Nanobody mutations against ribosomal protein bS6

This site on bacterial small ribosomal subunit protein bS6 poses a mixed chemical problem: a binder must cover hydrophobic strands and an adjoining loop while accommodating charges of both signs. All structures and binding outcomes here are computed, and none has been checked by experiment.

Target: MIMKKYELTILFAKDNKEAESATTAILKGLGVKKIKSNSWGVKPLAYPIKKHTEALYIYFEFEADPKTAKELGLKLKLQENIIRSLLVIAE

Starting nanobody: QVQLQESGGGLVEAGGSLRLSCLGSGLFSYIFDVGWFRQAPGKEREFVASIAWYGDDTNYADSVKGRFTISRDNAKNTVYLQMSSLKPEDTAVYYCAGIVSISGNVWGQGTQVTVSS

Numbering is sequential along each chain, with no antibody scheme. Residues belong to the nanobody unless marked as the target's. Each mutant is built on and compared with the current lead, initially the starting nanobody.

Mutant 1. D33I replaces a CDR1 aspartate that forms a salt bridge with target R84 and meets target Y47 through packing and a backbone hydrogen bond. Predicted binding is greatly reduced. No reliable pose emerges, plausibly because isoleucine leaves the arginine without this charge partner.

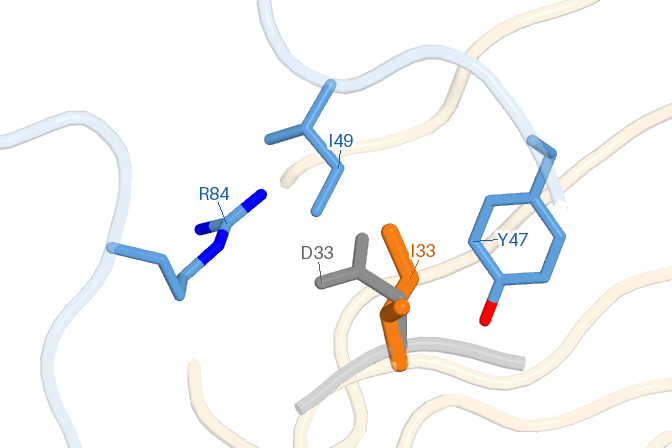
D33I near target Y47, I49 and R84, with the old side chain gray, the new one orange and target residues blue. Dashes in these pictures mark polar contacts in a single prediction; a bond that most other predictions lack is treated as absent in the text.

Mutant 2. I99E+I102L alters CDR3, where I99 rests against target L45, Y47 and I49, and I102 against target W40. The pair is predicted to weaken binding. The pose becomes uncertain. A charge in that hydrophobic patch is a likely cost, though the mutations are not separated.

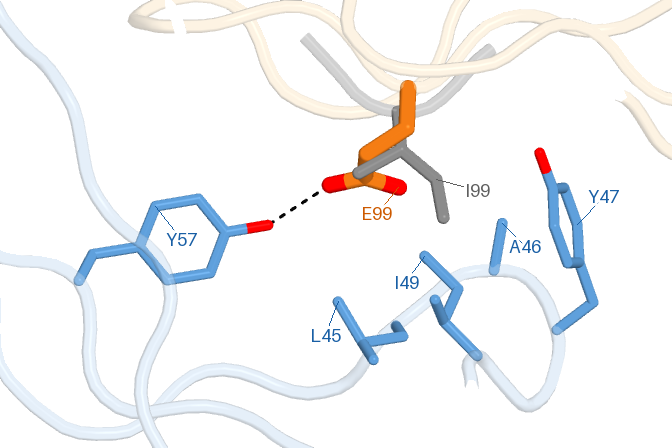
I99E with target L45, A46, Y47, I49 and Y57.

Mutant 3. G35Y puts a ring on a CDR1 glycine that only grazes target Y47. It is predicted to destabilize the complex. The model finds no dependable placement, suggesting too little room for a side chain.

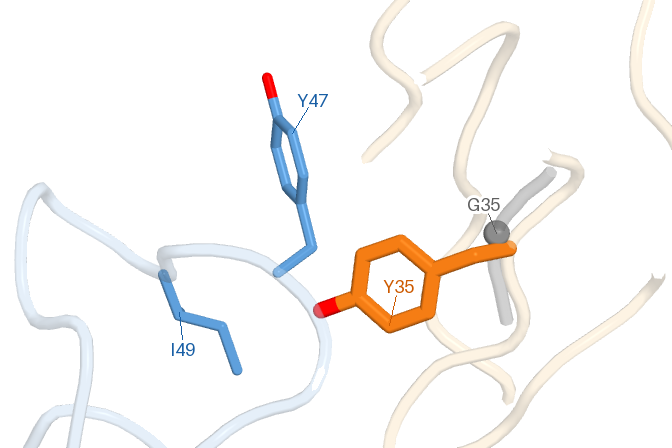
G35Y beside target Y47 and I49.

Mutant 4. S29K lengthens a CDR1 serine in faint contact with target L86 and V88. Predicted binding is improved, and this becomes the current lead. Lysine hydrogen-bonds to the backbone of target I89, so its reach probably adds an anchor.

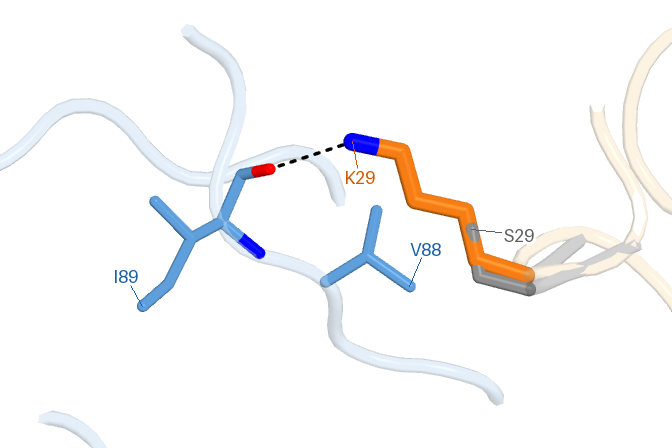
S29K with target V88 and I89.

Mutant 5. S101W enlarges a CDR3 serine lying against target T9. The mutation is predicted to impair binding. Tryptophan keeps that contact and reaches target W40 and Y59. The added contacts do not explain the decline, although the bulk may strain the loop.

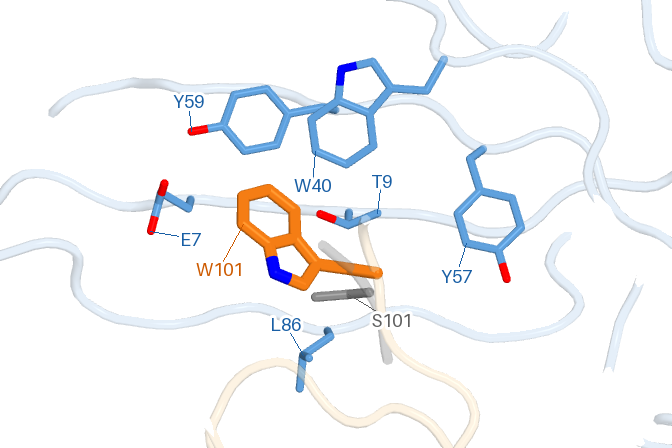
S101W among target E7, T9, W40, Y57, Y59 and L86.

Mutant 6. S50T adds a methyl group to a CDR2 serine touching target Y47. Predicted binding is reduced. Threonine still meets the ring, but framework F47 loses it, and N105 loses its hydrogen bond to the backbone of target P44. Even a small addition seems to shift the fit.

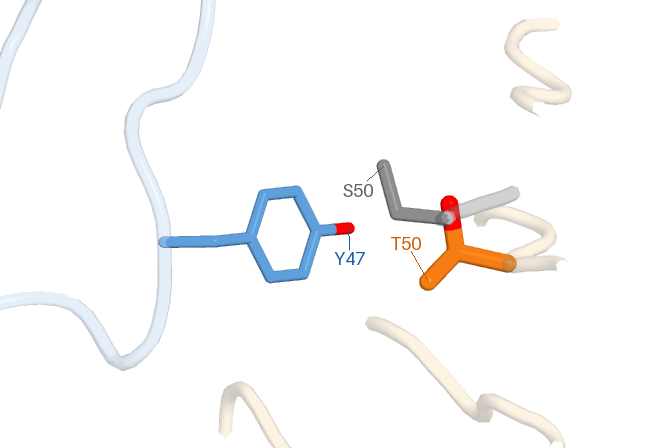
S50T next to target Y47.

Mutant 7. In Y30K+A52Y, the CDR1 tyrosine being replaced hydrogen-bonds to target E7 and packs against target E7 and V88, while the CDR2 alanine just brushes target R84. The combination is predicted to weaken binding. K30 forms a salt bridge with target E7, and Y52 contacts target R84 as D57 stops packing there. Lost aromatic packing may be responsible, but either mutation could contribute.

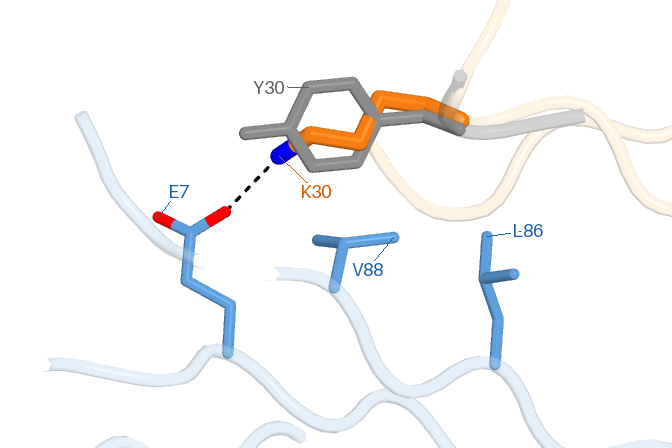
Y30K with target E7, L86 and V88.

Mutant 8. Y30L+D33L removes both the tyrosine that contacts target E7 and V88 and the aspartate paired with target R84. It is predicted to destabilize the complex severely. No trustworthy pose remains. Leucine can supply neither polar interaction, and the result resembles that of D33I.

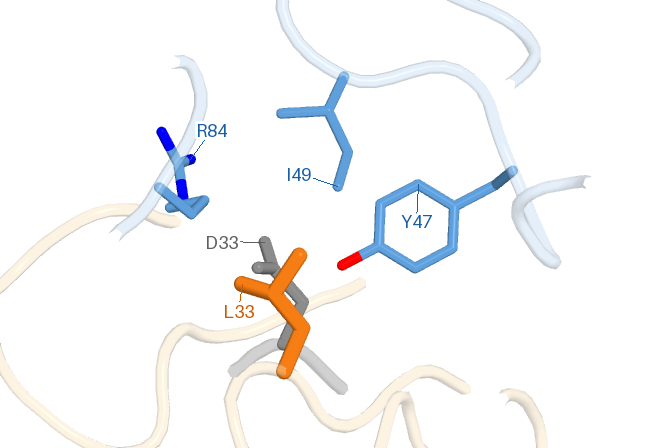
D33L near target Y47, I49 and R84.

Mutant 9. S50L+S101N replaces the serines against target Y47 and T9, respectively. Together they are predicted to impair binding. Both contacts persist, N101 hydrogen-bonds to target T9, and I99 gains a backbone hydrogen bond to target Y47. However, F47 again loses that ring, hinting that crowding at position 50 offsets the gains.

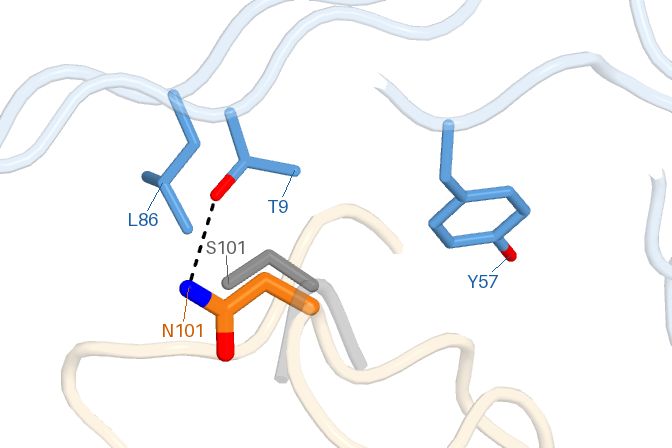
S101N with target T9, Y57 and L86.

Mutant 10. I31F changes a CDR1 residue that scarcely reaches target L86. Predicted binding is essentially unchanged, so the current lead stays. Phenylalanine makes equally little contact, suggesting a peripheral position.

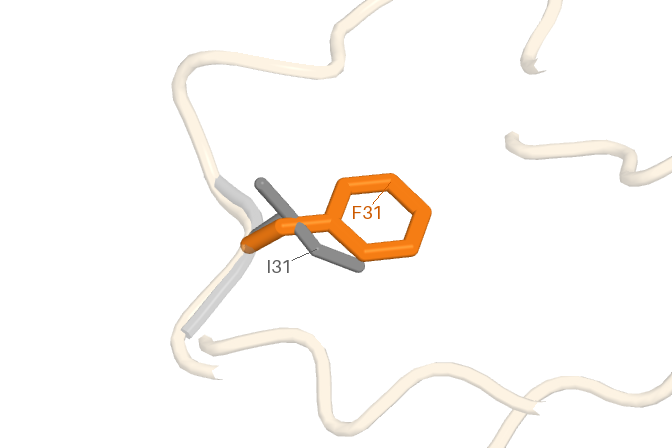
I31F, with no target residue close enough to draw.

Mutant 11. I102Y replaces a CDR3 isoleucine that, in the current lead, only skims target W40. Predicted binding stays about the same, and the mutation is not kept. Tyrosine finds no lasting partner, so this position probably contributes little.

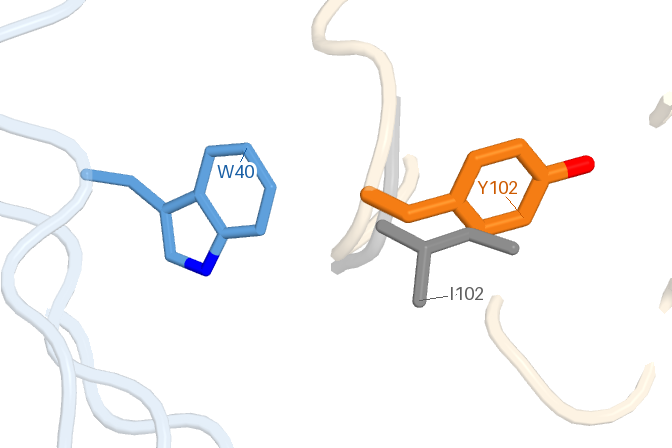
I102Y and target W40.

Mutant 12. G35E+S50K introduces opposite charges at the glycine grazing target Y47 and the serine packed against it. Predicted binding is reduced. E35 contacts the ring, while K50 brings positive charge close to target R84. D57 loses its salt bridge with that arginine, and F47 loses target Y47. Repulsion and crowding are both plausible causes.

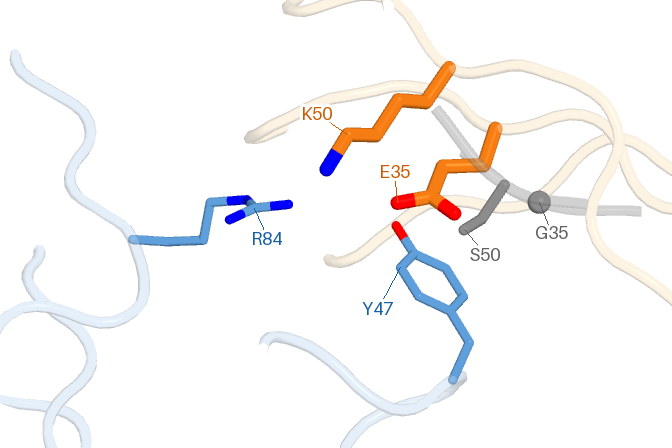
G35E+S50K with target Y47 and R84.

Mutant 13. F32L+S101Y shrinks the CDR1 phenylalanine spanning target T9, L11, R84, S85 and L86, and enlarges the serine on target T9. The pair is predicted to weaken binding. L32 retains only target L11. Y101 takes over much of the vacated surface and hydrogen-bonds to the backbone of target S85 and L86, but K29 loses its hydrogen bond and Y30 its packing. A ring supplied from CDR3 apparently cannot compensate for a loosened CDR1.

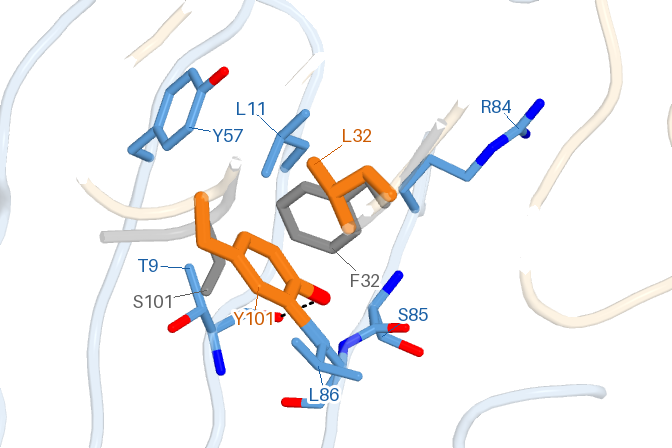
F32L+S101Y with target T9, L11, Y57, R84, S85 and L86.

Mutant 14. Y30R exchanges the tyrosine on target E7 and V88 for arginine. It is predicted to destabilize the complex. A salt bridge forms with target E7, but the packing disappears, as does the K29 hydrogen bond. As with lysine, charge pairing seems a poor substitute for the ring.

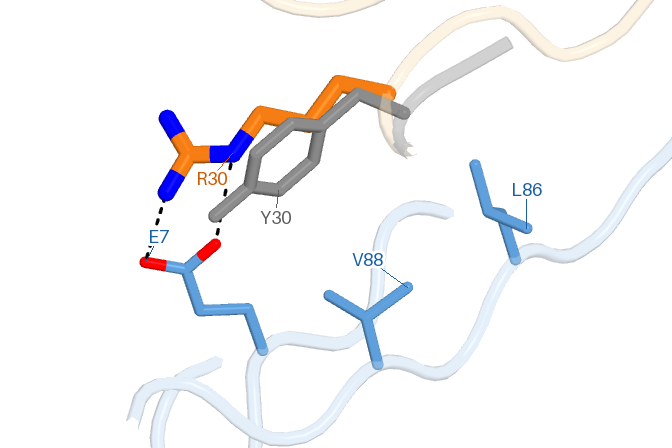
Y30R near target E7, L86 and V88.

Mutant 15. Y30Q places a neutral amide at the same site by target E7 and V88. Predicted binding is reduced. Glutamine holds no steady contact, and although CDR2 gains interactions, K29, I99 and S101 each lose some. Tyrosine's combination of ring and hydroxyl probably helps orient the nanobody.

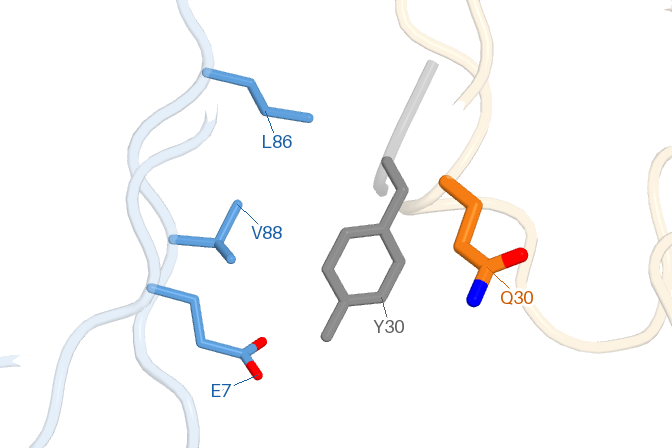
Y30Q with target E7, L86 and V88.

Mutant 16. G35D puts a short acidic side chain on the glycine at the edge of target Y47. It is predicted to impair binding sharply. No credible pose is found. The cost of burying a carboxylate may compound the lack of space.

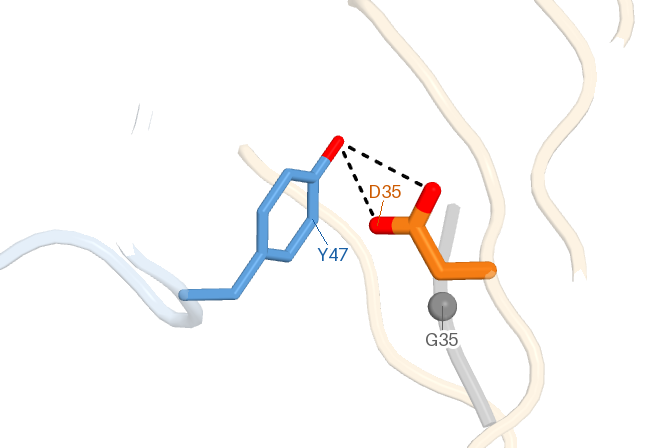
G35D beside target Y47.

Mutant 17. K29I+A52I replaces the lysine bonded to the backbone of target I89 and the alanine brushing target R84. The pair is predicted to strengthen binding and becomes the current lead. I29 gives up the hydrogen bond and rests on target V88, while I52 packs against target R84 in place of D57. Added nonpolar contact is the likely benefit, though neither mutation can be credited alone.

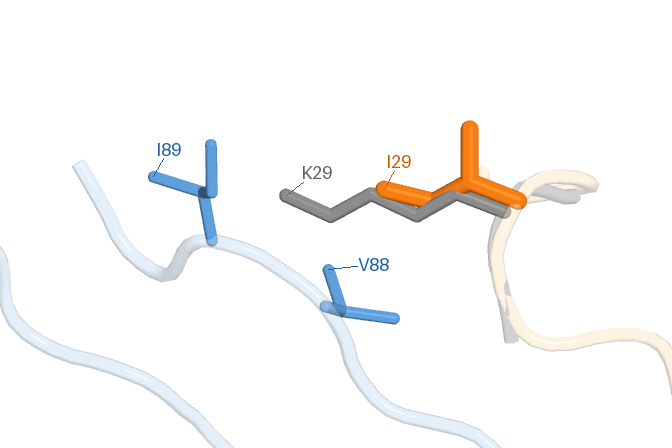
K29I with target V88 and I89.

Mutant 18. A97V enlarges a CDR3 alanine that hardly reaches target A46. Predicted binding is greatly improved, making this the current lead. Valine packs against target A46 and Y47, probably filling a gap beside the loop without displacing its neighbors.

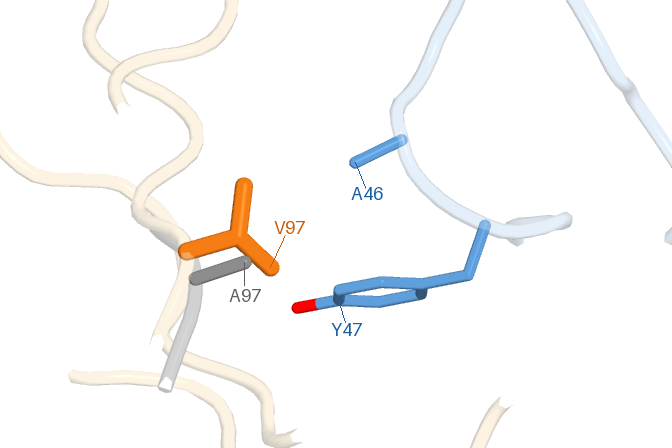
A97V with target A46 and Y47.

Mutant 19. G35L adds a hydrophobic side chain to the glycine bordering target Y47. It is predicted to weaken binding substantially. Leucine contacts the ring, but V97 loses it and I99 loses target L45. Aromatic, acidic and aliphatic replacements all fare poorly here, pointing to a need for empty space.

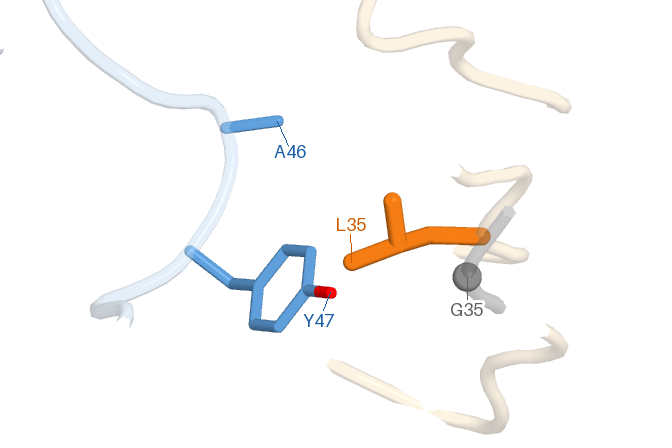
G35L near target A46 and Y47.

The best design is mutant 18, which carries S29I+A52I+A97V relative to the start. Its modelled interface is confident, and its predicted binding is greatly improved over the starting nanobody.

Final nanobody: QVQLQESGGGLVEAGGSLRLSCLGSGLFIYIFDVGWFRQAPGKEREFVASIIWYGDDTNYADSVKGRFTISRDNAKNTVYLQMSSLKPEDTAVYYCVGIVSISGNVWGQGTQVTVSS

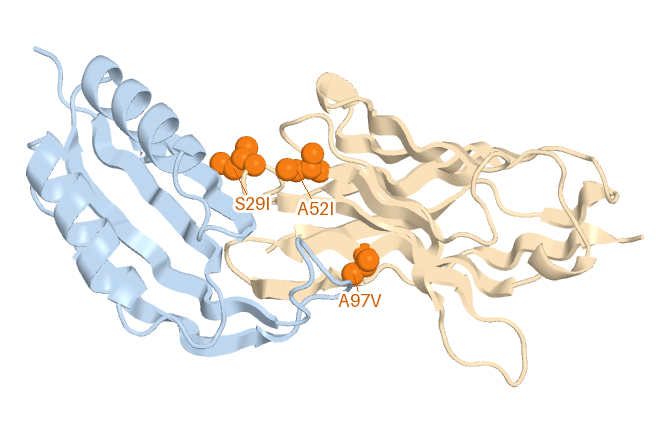
The final complex, with the target pale blue, the nanobody pale orange and side chains that differ from the start as orange spheres.

The predictions favor a close nonpolar fit around the target's L45, A46 and Y47. V97, I99 and framework F37 and F47 provide it, while N105 hydrogen-bonds to the loop's backbone. Glycine at 35 and serine at 50 appear to leave the room that target Y47 needs.

On the strands, the models favor tyrosine at 30 for target E7 and V88, and aspartate at 33 to pair with target R84. F32 covers the surface around target L11, Y54 rests on target L86, and a small serine at 101 suits target T9. Isoleucines at 29 and 52, supported as a pair, add packing on target V88 and R84. Aromatics at 31 and 102 bring no predicted gain.

The predictions argue against removing the charge at 33 or the ring at 30, and against enlarging 35, 50 or 101. On evidence from paired mutations only, they also disfavor shrinking F32, placing an acid at 99 and bringing positive charge near target R84.